# Mutating a Minibinder Against an N-Acetyltransferase

The starting design was a 72-residue helical minibinder that rested mainly on strands of its target, an N-acetyltransferase from a Flavobacteriales bacterium.

Target sequence: MKRGIAVILRPVMSRKANARTADLNELPLIDEEESRQFVLVIGGHRVRMEYDRTPDRIFLTHLLVPPAVEGEGVSEALTEKVLAWVESRGMKLVPYCPFVKTYLRRHTAWQRLLVKGVQI

Starting binder sequence: QHENFTPEEREEKDKYGVKFAVFLAINGVKNPEKYQNLFYAAVKEMVKLAKTEKEKFKLFLEFEKEMRKIIQ

The binder's first helix laid V18, V22 and I26 across a patch including target F59, T61 and Y96, while binder K15 and K19 paired with target E50. From the third helix, E53 and E64 formed salt bridges with target R48 and R36, respectively, and binder F57 lay against target S35 and R36. All structures and binding effects described here were computed, not measured. Each design mutated the current lead, initially the starting binder, and was compared with it.

## 1. I26K/E53D

Binder I26 touched target T54 and F59, and binder E53 paired with target R48. When I26K/E53D was made, predicted binding went down. No reliable pose emerged. A charge beside an aromatic ring or a shortened acidic side chain could have been responsible.

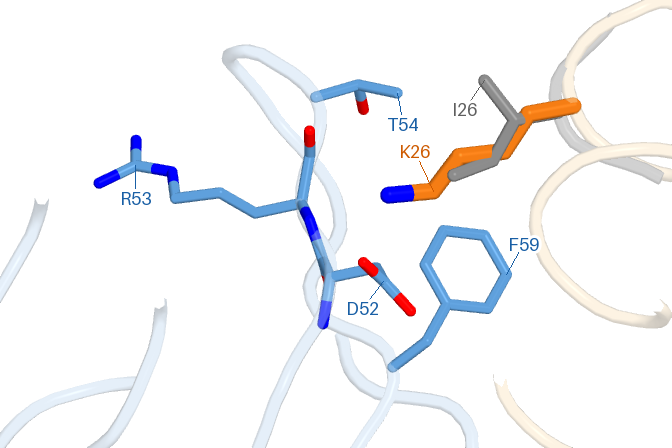
I26K overlaid on the earlier pose, with the old side chain gray, the new one orange, and target D52, R53, T54 and F59 blue. Here and below, any dashes link polar atoms that lie close in one sampled model; the text follows the consensus of the predictions, so the two can differ.

## 2. V22W

Binder V22 nestled against target D52, F59 and Y96. Set against the current lead, V22W was inferior in modelled binding. Its placement was uncertain, but tryptophan was probably too bulky for this site.

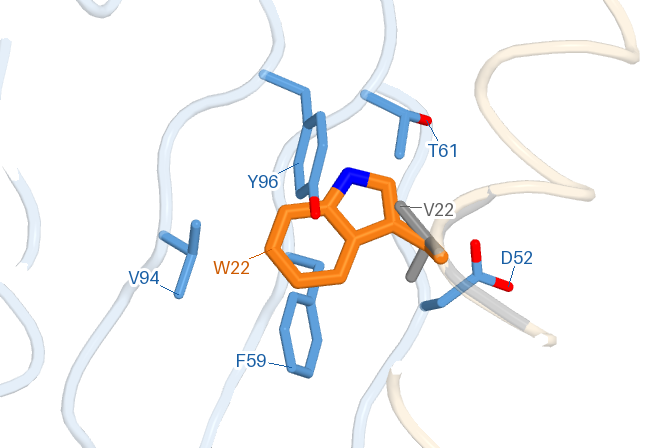
V22W overlaid on the earlier pose, near target D52, F59, T61 and Y96.

## 3. E64V

Binder E64 paired with target R36 but also approached the like-charged target D52. E64V was predicted to be unfavorable for binding. The variant lacked a dependable pose; the salt bridge may have been worth more than relief from repulsion.

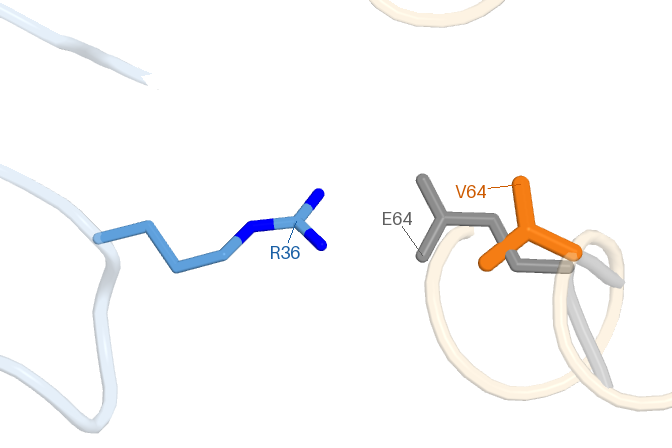
E64V overlaid on the earlier pose, beside target R36.

## 4. F57L

Binder F57 covered target S35 and R36. With F57L, computed affinity decreased. No clear binding arrangement emerged, although leucine plausibly offered too little flat surface to replace the ring.

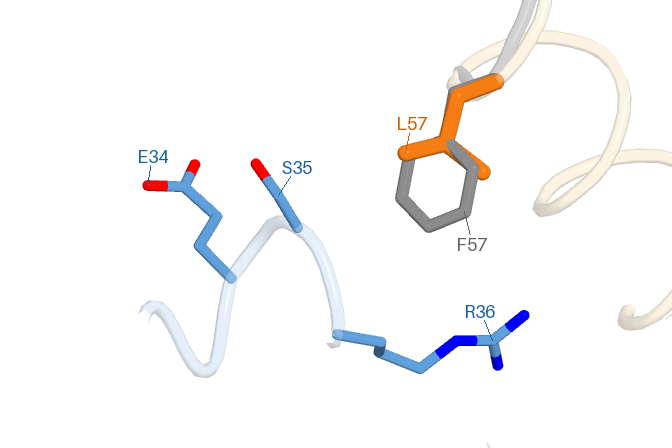
F57L overlaid on the earlier pose, near target E34, S35 and R36.

## 5. K56R

Binder K56, in the third helix, had no consistent contact with the target. When K56R was made, predicted binding went up. Arginine made no lasting contact either, so the contacts did not explain the gain. This design became the current lead.

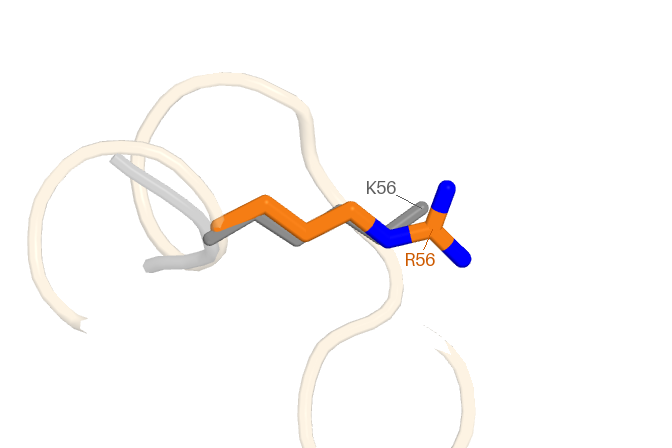
K56R, with no target residue close enough to draw.

## 6. K19I

Binder K19 formed a salt bridge with target E50 and leaned on target H62. Compared with the current lead, K19I was far inferior in predicted binding. It could not be placed reliably. Losing the positive partner for the target's glutamate was a likely cause.

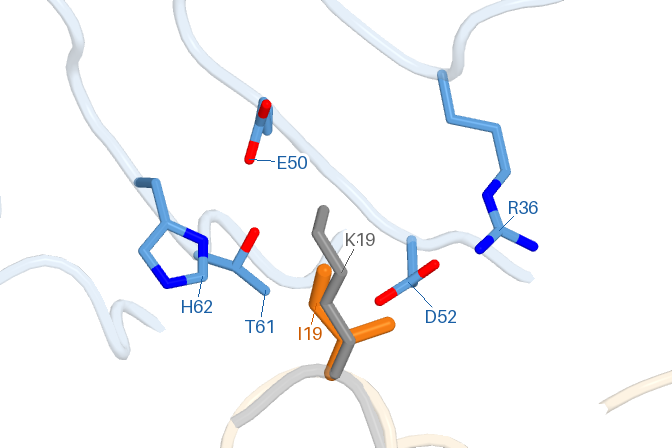
K19I overlaid on the earlier pose, near target E50, D52 and H62.

## 7. L61W

Binder L61, in the third helix, only grazed target R36. L61W was computed to be strongly unfavorable for binding. The pose was unresolved, but this marginal position may have lacked room for a large ring system.

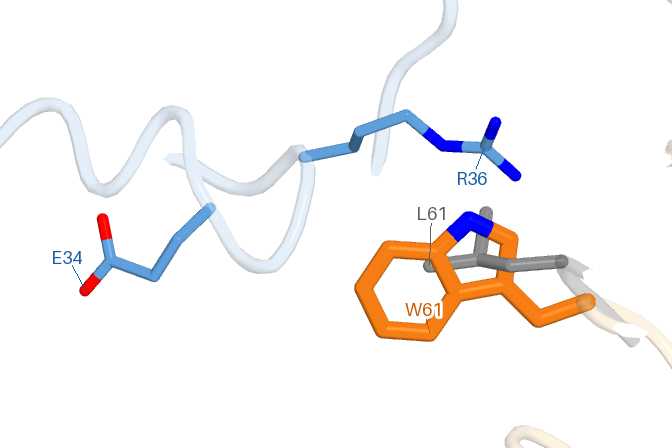
L61W beside target E34 and R36.

## 8. I26L

Binder I26 sat against target T54 and F59. The I26L variant's predicted affinity decreased sharply, and no trustworthy pose emerged. Because these side chains share size and hydrophobicity, their different branching probably mattered.

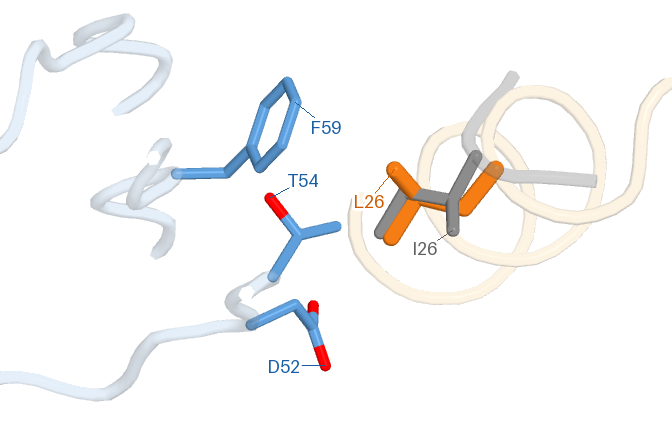
I26L near target D52, T54 and F59.

## 9. K15Q

Binder K15 paired with target E50 and met target H62 through packing and a backbone hydrogen bond. When K15Q was made, predicted binding stayed about level. Glutamine kept the histidine contacts without the salt bridge, suggesting that charge here added little. The current lead retained lysine.

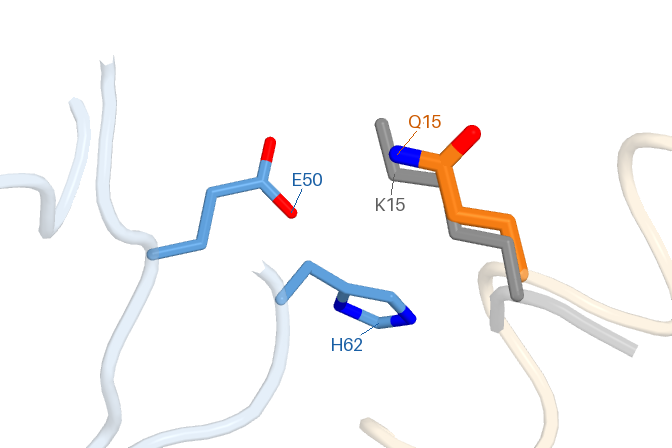
K15Q beside target E50 and H62.

## 10. K15H

Binder K15 therefore still engaged target E50 and H62. Set against the current lead, K15H was far superior in modelled binding. Histidine hydrogen-bonded to target E50, preserved the contacts with target H62 and reached target L64. Binder E53 also no longer sat close to target E50. A ring combining polar bonding with broader packing may explain the gain. This design, carrying K15H/K56R, became the current lead.

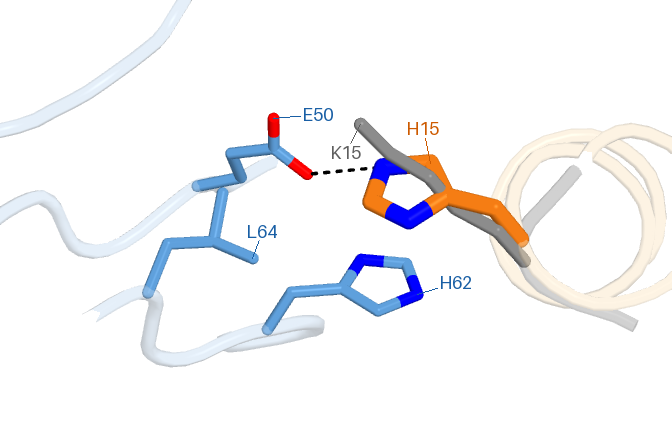
K15H among target E50, H62 and L64.

## 11. H15L/V22D

Binder H15 contacted target E50, H62 and L64, while binder V22 touched target D52, F59 and Y96. H15L/V22D was predicted to be highly unfavorable and gave no dependable pose. Leucine's side chain cannot hydrogen-bond, and aspartate would bring negative charge to a site both aromatic and acidic. Either could have hurt.

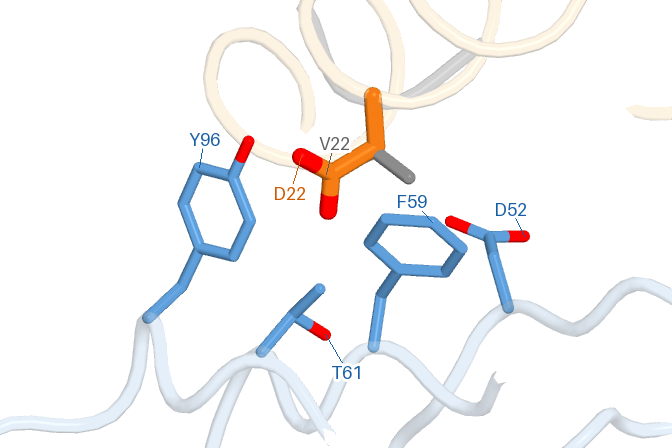
V22D overlaid on the earlier pose, near target D52, F59, T61 and Y96.

## 12. H15N/F57K

Binder H15 lay among target E50, H62 and L64, and binder F57 against target S35 and R36. With H15N/F57K, computed affinity decreased greatly. Asparagine hydrogen-bonded to target H62 but lost the other partners. Lysine hydrogen-bonded to target Q37 and the target S35 backbone and paired with target E50, yet left target R36 and approached the positive target R48. The new polar contacts apparently could not offset lost packing and added repulsion.

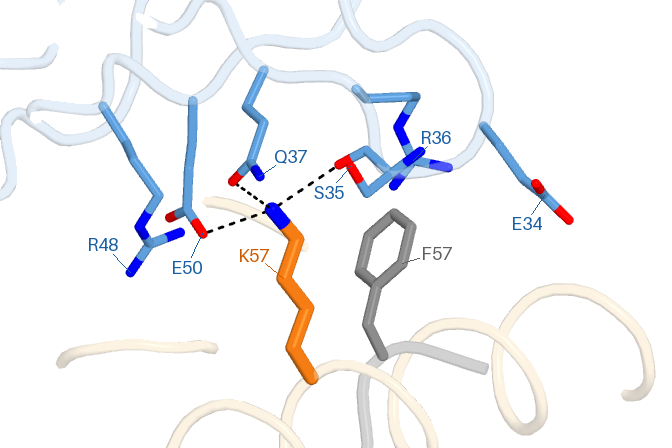
F57K near target S35, R36, Q37, R48 and E50.

## 13. I26Y/E53Y

Binder I26 now touched target D52, T54 and F59, while binder E53 paired with target R48. When I26Y/E53Y was made, predicted binding went down steeply. The pose shifted, and binder Y26 retained only target T54. Binder Y53 traded the salt bridge for packing against target E50 and a hydrogen bond to the target S35 backbone. Poorer fit, lost charge pairing or both may have contributed.

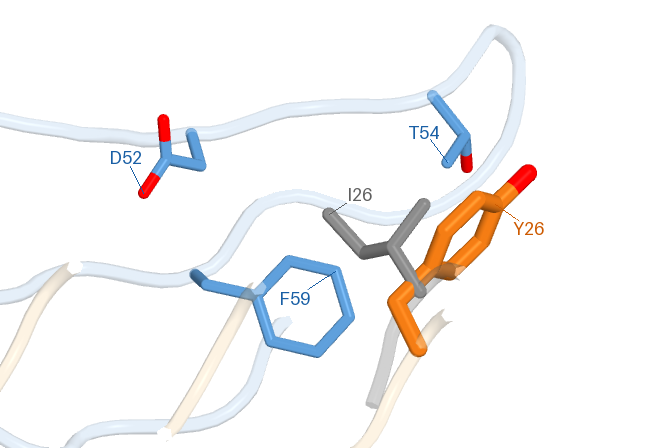
I26Y near target D52, T54 and F59.

## 14. H15Y/L49K

Binder H15 engaged target E50, H62 and L64, whereas binder L49, in the second helix, made no persistent target contact. Compared with the current lead, H15Y/L49K was superior in predicted binding and took its place.

Tyrosine kept the hydrogen bonds and packed against target R3 and H62, leaving target L64. Binder K49 remained without a stable partner. Elsewhere, binder E12 gained a salt bridge with target R3, binder E53 reached target M1, and binder V22 exchanged target D52 for T61. The larger ring may have helped engage the target's N-terminus, but neither mutation was tested alone.

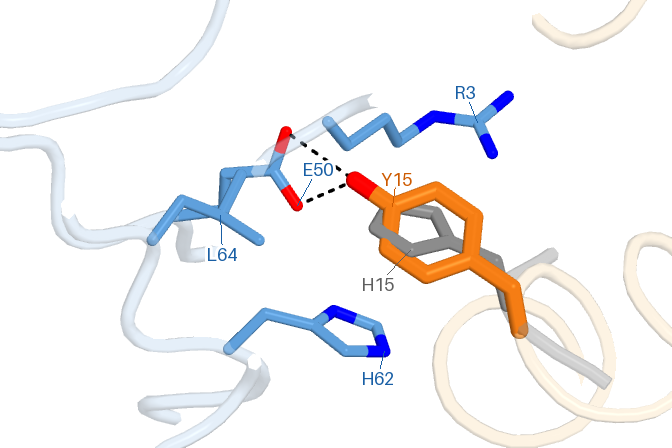
H15Y among target R3, E50, H62 and L64.

## 15. Y15T/V22R

Binder Y15 contacted target R3, E50 and H62, and binder V22 rested on target F59, T61 and Y96. Y15T/V22R was computed to be very unfavorable, and its placement was uncertain. Threonine may have been too short to replace the ring, or arginine too long and polar for the valine's site.

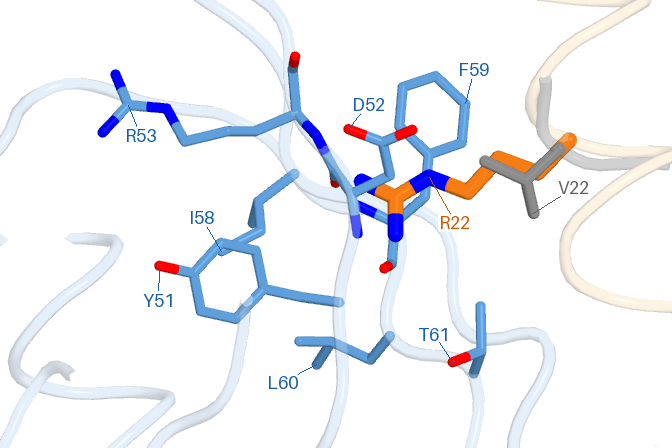
V22R overlaid on the earlier pose, near target D52, F59 and T61.

## 16. E53Q

Binder E53 touched target M1 and paired with target R3 and R48, but again lay near target E50. With E53Q, predicted affinity was roughly maintained. Glutamine kept only packing against target R3, and binder R56 lost a contact it had acquired with target M1. Reduced repulsion perhaps balanced the missing salt bridges. The mutation was not carried forward.

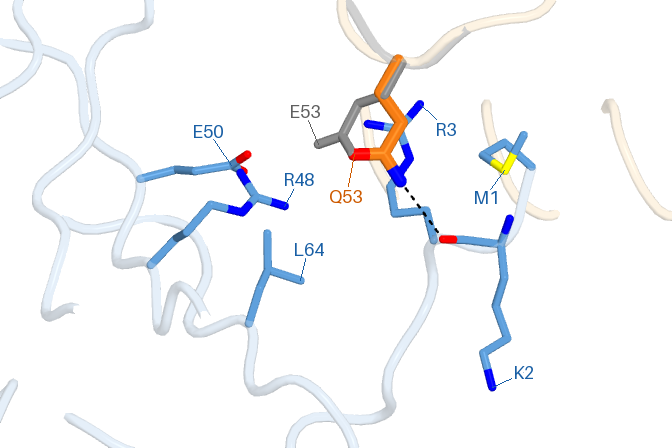
E53Q near target M1, R3, R48 and E50.

## What the Predictions Favor

The best design was number 14, carrying K15Y/L49K/K56R relative to the start, with far better predicted binding and a confidently modelled interface.

Final binder sequence: QHENFTPEEREEKDYYGVKFAVFLAINGVKNPEKYQNLFYAAVKEMVKKAKTEKERFKLFLEFEKEMRKIIQ

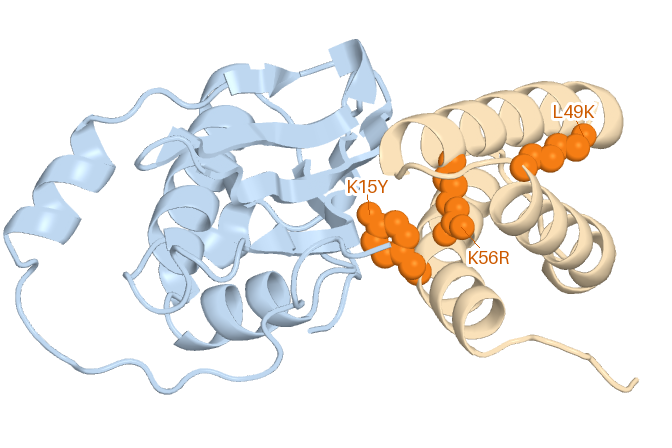
The final complex, with the target pale blue, the binder pale orange, and the K15Y/L49K/K56R side chains as orange spheres.

On the binder's first helix, the predictions favor a hydrogen-bonding ring at position 15 and lysine at 19, both facing target E50 and H62. They also favor compact hydrophobic side chains, valine at 22 and isoleucine at 26, over target F59. Binder V18 and E12 add contacts but were never varied.

On the third helix, they favor aromatic F57 and acidic E64 against target R36. Arginine is preferred to lysine at binder position 56 for unclear reasons, while position 53 accepts glutamate or glutamine.

The changes to avoid in the binder are tryptophan at 22 or 61, hydrophobic replacement of the charges at 19 or 64, and even conservative swaps to leucine at 26 or 57. Charges at 22, 26 or 57 also look unfavorable, although that evidence comes only from paired mutations.